# Designing a minibinder against ribosomal protein bL21

The target is bacterial large ribosomal subunit protein bL21.

Target sequence: MRAVVTVKGMQFTVEPNDIIDVPYDRKLTEGETVTLDNVLLLEKDDKTIVGEPTVKGARVIAAVKGTIRGEKVIAFKKKRRTGYKRKIGHRQSYSRLEIIEIKG

Starting binder sequence: RRRAIRAFLRVLLASQRMYEQQAEEYEEQLEELERRRRRGRGRGGRRRRRRVEEEIRELEEMIENMERQLRRFERLAAKARRKLLRMMRS

A model of the two together, with the target as the first chain:
């Protein structure tokens, strides 16, 4: 079973046991489970259900694995070259989720 | 039903392009982290090198996940496009 979900404006394909990195969400606490109910497409038994805009009754259960911090190397070089050093601290963080199951 | 599939195809294609662009950006970040790892040789740099190595592993995992997403969106977009073409033949 496979689905496509939207999380904070990004789309993800998901299958059980997948790892996805979604935009950071302070409410996602490591060790807890979350339900993703913004499901745009559900593939079940070789049939595809496309949402209008979402597939009613579909949801994805995921475990929160933690937070990942990234760096924007290109932005640092650009800001340093132009003299904007105080803007080089910008970082993009992600919440890592493990997909447990897809219901719908 | 045709309208919903067409709208969804647009979402699939935008997602595909987004993952392509992010993968390129992350590969550049990986190259920079690898340079930092090499600079971390020496006594005081061992701790800094370990932190950089952790960041490299995390970034490599993110890249693998993004490439998986890219392949899946490519397949879904192709499937959706074929379905639309069949529906337009009536």

All structures and effects on binding described here are predicted by computation, and none has been measured.

## 1. Positions 15 and 19

The binder changes from S to Q at position 15 and Y to T at position 19, and predicted affinity decreases sharply. In the starting design, both residues hydrogen bond to target Q11, with binder Y19 reaching its backbone. The mutant cannot be placed reliably on the target. Disrupting these bonds is a plausible cause, though the effects of the two mutations cannot be separated.

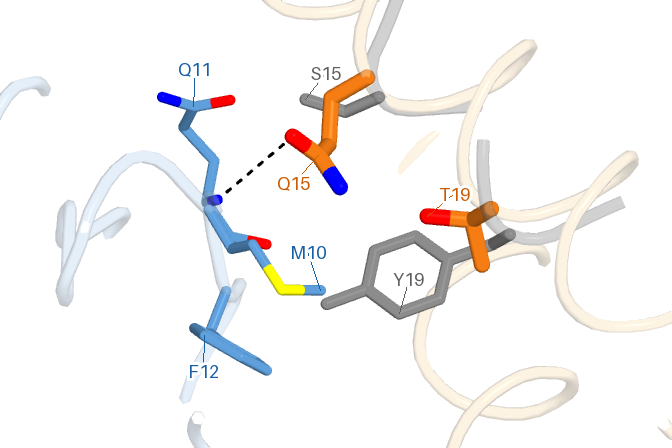
S to Q at position 15 and Y to T at position 19, with old side chains in gray, new ones in orange and target M10, Q11 and F12 in blue. These views use one predicted model apiece and draw its polar contacts as dashes; the discussion ignores those that don't recur across predictions.

## 2. Position 8

F to L at position 8 is predicted to be beneficial and is carried forward. In the binder's first helix, F8 lies against a hydrophobic patch of target V4, L40, L41 and V50, while leucine reaches only L41 and V50. The reduced contact does not itself explain the gain, but a smaller aliphatic side chain may fit the patch more comfortably than a rigid ring.

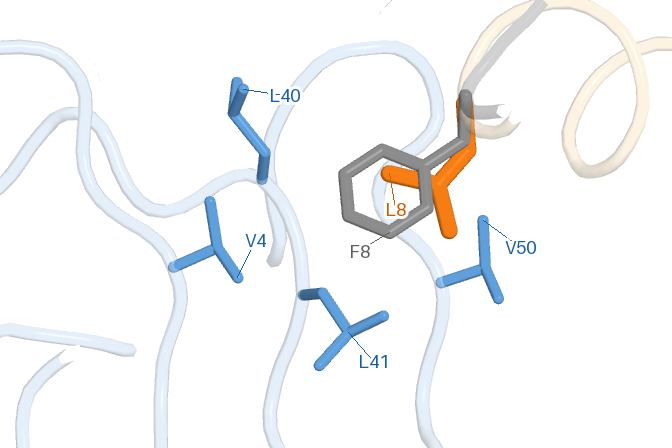
F to L at position 8, beside target V4, L40, L41 and V50.

## 3. Positions 19, 26 and 69

Combining Y to W at position 19, Y to S at position 26 and Q to S at position 69 gives a mutant that ranks far lower than the best design so far. Binder W19 keeps the tyrosine's contacts with target M10 and the Q11 backbone, and adds target F12. Binder S26, however, loses the packing and hydrogen bond to target Y94. In the second helix, binder Q69 lies against target F12 and T13 and hydrogen bonds to the side chain and backbone of T13, which serine only grazes. The serines, probably too short to reach their partners, are the likelier source of the damage.

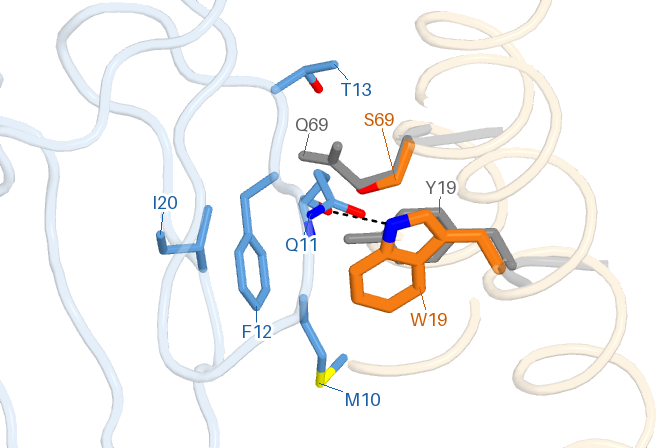
Y to W at position 19 and Q to S at position 69, with target M10, Q11, F12, T13 and I20.

## 4. Positions 8, 36 and 69

Together, L to K at position 8, R to K at position 36 and Q to N at position 69 are predicted to be strongly deleterious. No dependable model of the complex emerges, so the explanation rests on the old contacts. Binder K8 would bring a charge to hydrophobic target L41 and V50, and binder N69 may be too short to hydrogen bond to target T13. Binder R36 only brushes target I74, so its replacement probably matters less.

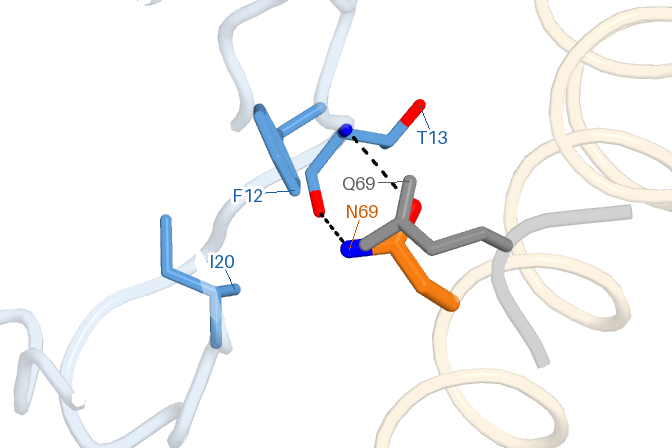
Q to N at position 69, near target F12, T13 and I20.

## 5. Position 36

R to T at position 36 is predicted to be neutral and is not kept. Binder R36 has only marginal contact with target I74, and the shorter threonine finds no consistent partner. A hydrogen bond between binder K79 and target T48 also disappears, suggesting that neither interaction contributes much.

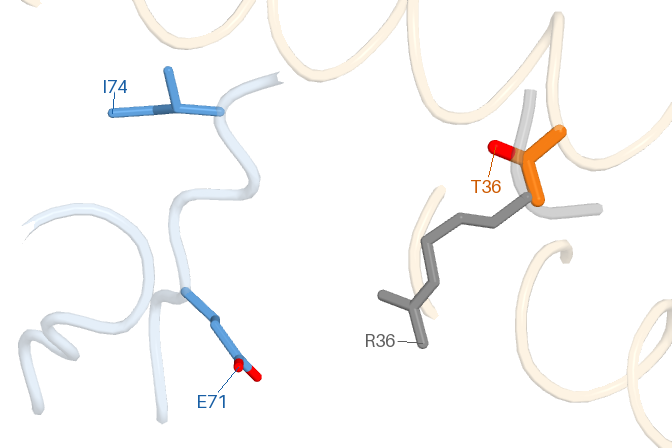
R to T at position 36, with target E71 and I74.

## 6. Position 61

With E to K at position 61, predicted affinity is essentially unchanged, and the glutamate stays. The charge reversal removes the salt bridge from binder E61 to target R96. Binder E58, about a turn away on the second helix, pairs with that arginine instead, which may offset the loss.

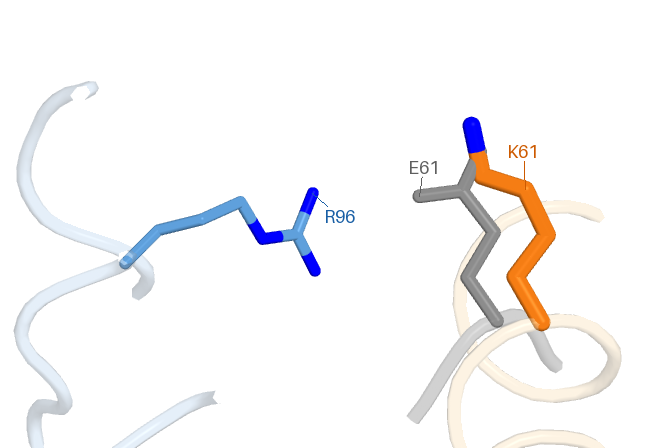
E to K at position 61, beside target R96.

## 7. Positions 1 and 22

R to S at position 1 and Q to M at position 22 are jointly predicted to strengthen binding, and this mutant becomes the best design so far. At the binder's N terminus, arginine and serine alike only skim target E52. In the first helix, binder M22 settles against target M10, which the glutamine hardly reaches. Pairing these flexible, nonpolar side chains is the more apparent source of the gain, although neither mutation is tested alone.

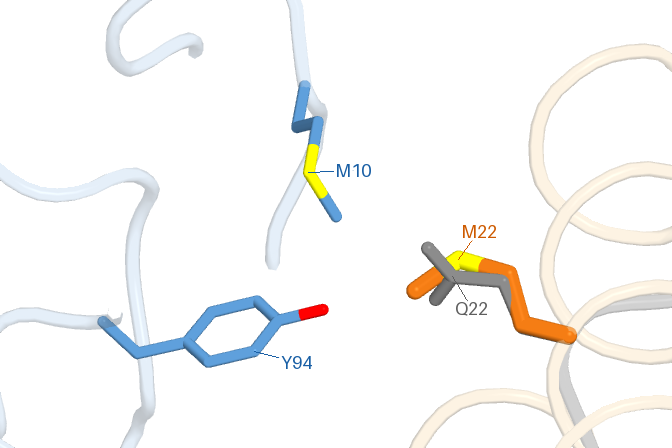
Q to M at position 22, with target M10 and Y94.

## 8. Positions 28 and 76

The mutant with E to D at position 28 and L to Y at position 76 ranks about level with the best design so far and is not adopted. Binder D28 loses a faint contact with target F76. Binder Y76 keeps the leucine's contact with target L41, extends to target V4 and T13, and hydrogen bonds to target E43. These added interactions bring no evident benefit, for reasons the contacts do not reveal.

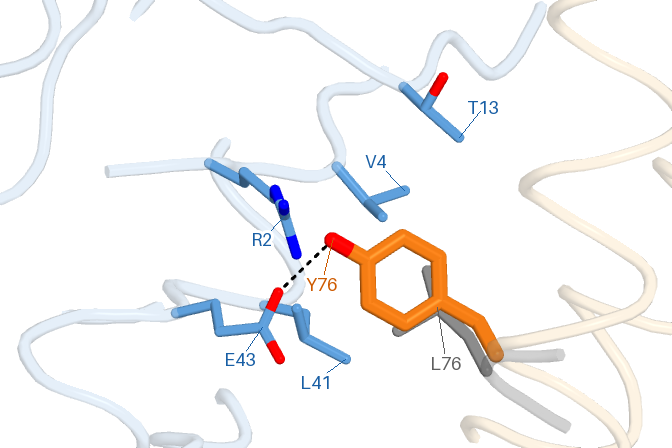
L to Y at position 76, among target R2, V4, T13, L41 and E43.

## 9. Positions 19, 29 and 36

With Y to F at position 19, Q to M at position 29 and R to Y at position 36, predicted affinity increases, and all three mutations are carried forward. Binder F19 gives up the hydrogen bond to the target Q11 backbone and rests against target M10 and F12. Binder M29 lies on target H90 and R91, replacing glancing contacts with target E71, K72 and V73. Binder Y36 trades a salt bridge with target E71 for packing against target I74.

Elsewhere, binder E32 meets target F76, binder M62 meets target I68, and binder N65 hydrogen bonds to target D21. Broader nonpolar contact along the first helix may explain the gain, but no single mutation can be credited.

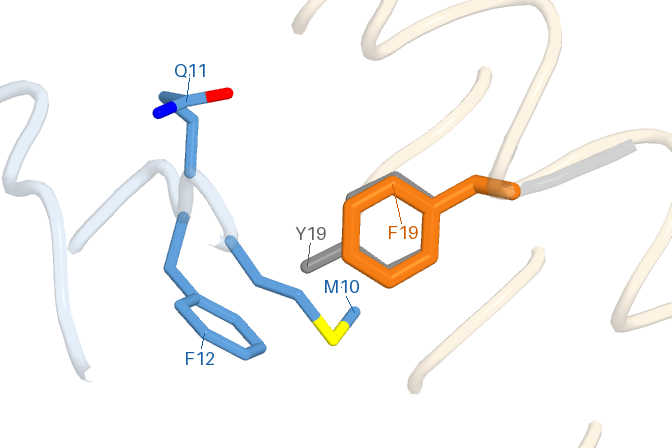
Y to F at position 19, beside target M10, Q11 and F12.

## 10. Position 1

S to N at position 1 is predicted to be tolerated without benefit, so the serine remains. The binder's terminus loses its fleeting contact with target E52. The contacts of binder E32 with target F76 and binder Y36 with target I74 also vanish, which suggests that they are loosely held.

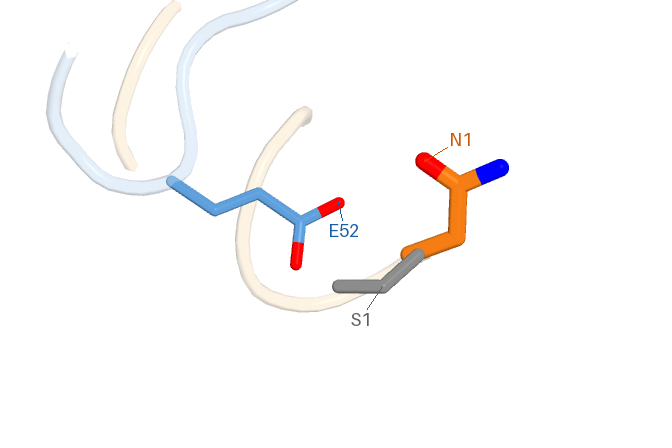
S to N at position 1, near target E52.

## 11. Positions 25 and 62

E to N at position 25 with M to D at position 62 is predicted to weaken binding greatly. Binder residue 25 merely exchanges a slight contact with target H90 for one with target A75. Binder M62 sits against target I68 and Y94, whereas aspartate loses that packing and puts a negative charge near target D21. The binder shifts, and its Y26, E32 and Y36 lose their interactions with target Y94, F76 and I74, respectively. Repulsion and lost hydrophobic contact at position 62 are the likely causes.

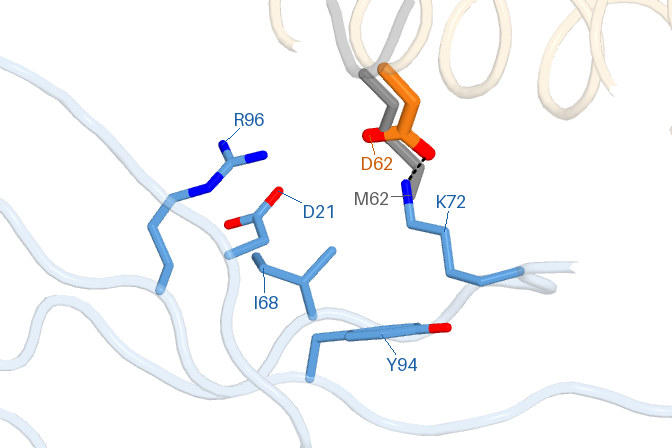
M to D at position 62, with target D21, I68, K72, Y94 and R96.

## 12. Positions 8, 58 and 69

The combination of L to Y at position 8, E to M at position 58 and Q to F at position 69 is predicted to be severely damaging. Beforehand, binder L8 contacts target V50 and binder E58 contacts target I68; afterward, the binder's placement is uncertain. Binder F69 cannot make the glutamine's hydrogen bonds to target T13, and binder Y8 restores a ring where leucine ranks above phenylalanine. Either could contribute.

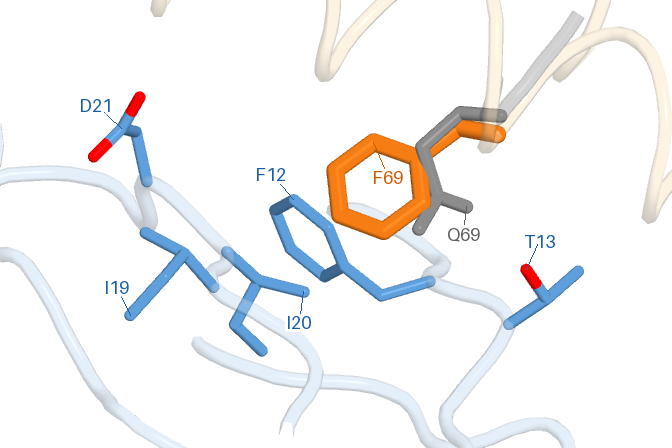
Q to F at position 69, with the mutant laid onto the earlier design's pose beside target F12, T13, I19, I20 and D21.

## 13. Positions 55, 61 and 73

After E to D at position 55, E to A at position 61 and F to Y at position 73, the design ranks far lower. It has no trustworthy bound arrangement. In the best design so far, binder E55 lies against target K72, binder E61 pairs with target R96, and binder F73 nestles among target V4, Q11, F12 and T13. An added hydroxyl may fit poorly in that last site. Since lysine is tolerated at position 61, losing that salt bridge alone seems an unlikely explanation.

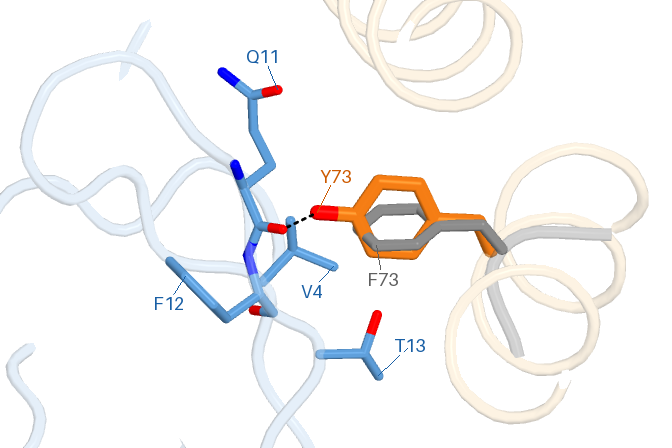
F to Y at position 73, among target V4, Q11, F12 and T13.

## 14. Positions 8 and 55

L to E at position 8 and E to Q at position 55 produce a large decrease in predicted affinity. Binder L8 contacts target V50, and the glutamate sits against target L41 and V50, where shielding a charge from water is probably costly. Binder Q55 loses the contact with target K72, and binder E32, Y36 and L76 also lose packing. Either mutation, or both, could be responsible.

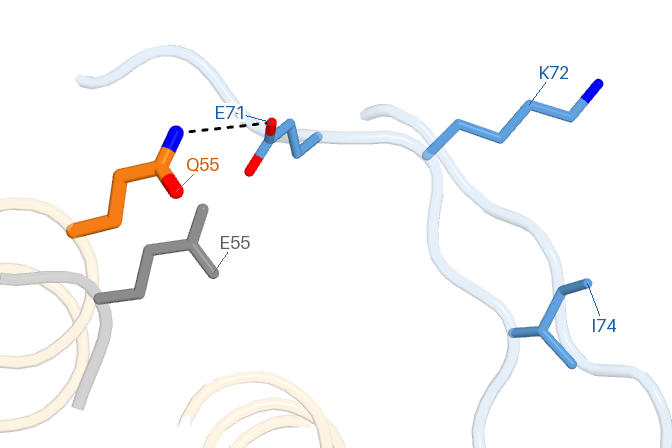
E to Q at position 55, near target E71, K72 and I74.

## 15. Position 36

Y to F at position 36 is predicted to be neutral, and the tyrosine is retained. Without the hydroxyl, the ring no longer stays against target I74, and binder E32 leaves target F76. As in mutant 10, these contacts appear dispensable.

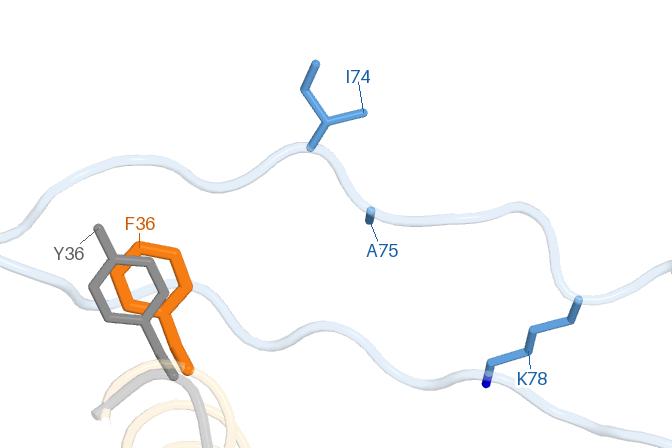
Y to F at position 36, with target I74, A75 and K78.

## 16. Positions 15 and 36

S to L at position 15 with Y to D at position 36 is predicted to be highly deleterious. The complex can no longer be modelled with confidence. Leucine is bulkier than binder S15 and cannot reproduce its side-chain hydrogen bond to target Q11. Position 36, which contacts target I74, tolerates other replacements, so position 15 is the stronger suspect, although the aspartate's negative charge may also matter.

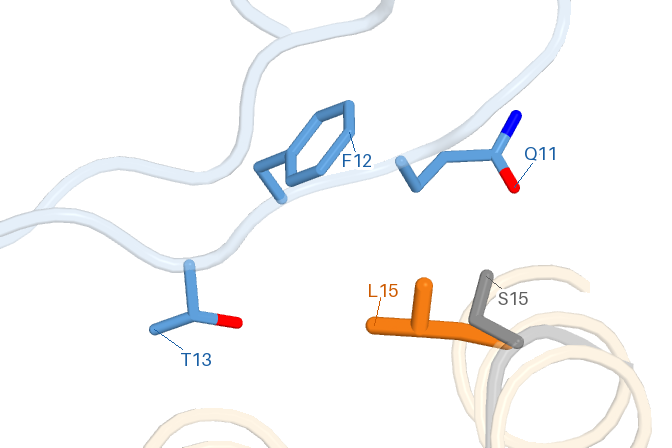
S to L at position 15, beside target Q11, F12 and T13.

## 17. Position 5

I to L at position 5 leaves predicted affinity about the same and is not kept. Both side chains only graze target V50, and their similar size and hydrophobicity probably make them interchangeable here.

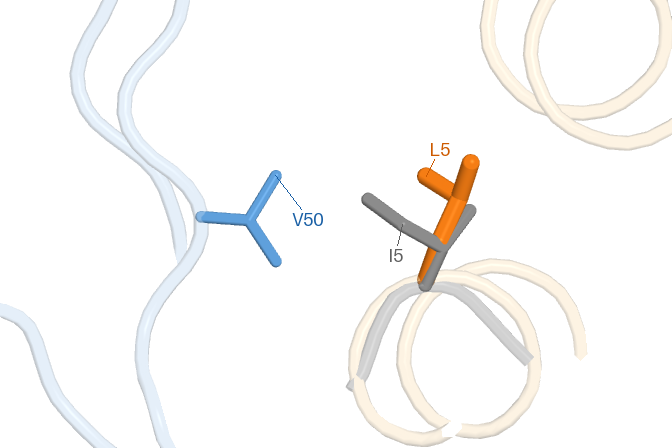
I to L at position 5, near target V50.

## The final design

The best design overall is mutant 9, which ranks far higher than the start and has a confidently predicted interface. It carries R to S at position 1, F to L at position 8, Y to F at position 19, Q to M at positions 22 and 29, and R to Y at position 36.

Final binder sequence: SRRAIRALLRVLLASQRMFEQMAEEYEEMLEELERYRRRGRGRGGRRRRRRVEEEIRELEEMIENMERQLRRFERLAAKARRKLLRMMRS

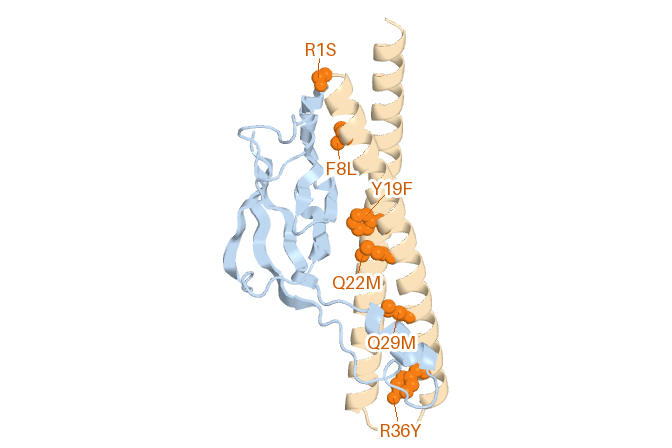
The final complex, with the target in pale blue, the binder in pale orange and side chains that differ from the start as orange spheres.

## What this target wants from a binder

Along the binder's first helix, the predictions favor nonpolar side chains on the target's hydrophobic patches. Binder L8 against target V50 is the only gain shown by a single mutation. Binder F19 and M22 around target M10, and binder M29 against target H90 and R91, are favored as parts of combinations.

The predictions also favor preserving a small hydrogen-bonding residue, binder S15, at target Q11, along with the longer reach of binder Y26 to target Y94 and binder Q69 to target T13. Hydrophobic binder M62 suits target I68 and Y94, and binder F73 suits the site around target V4 and F12. Every mutant altering one of these ranks far lower, though always with other mutations present. Binder positions 1, 5, 36, 61 and 76 allow some variation.

The changes to avoid, judging from the combined mutants, are charged or aromatic residues at binder position 8, larger residues at 15, an acid at 62 beside target D21, replacement of the glutamine at 69, and a hydroxyl on the ring at 73.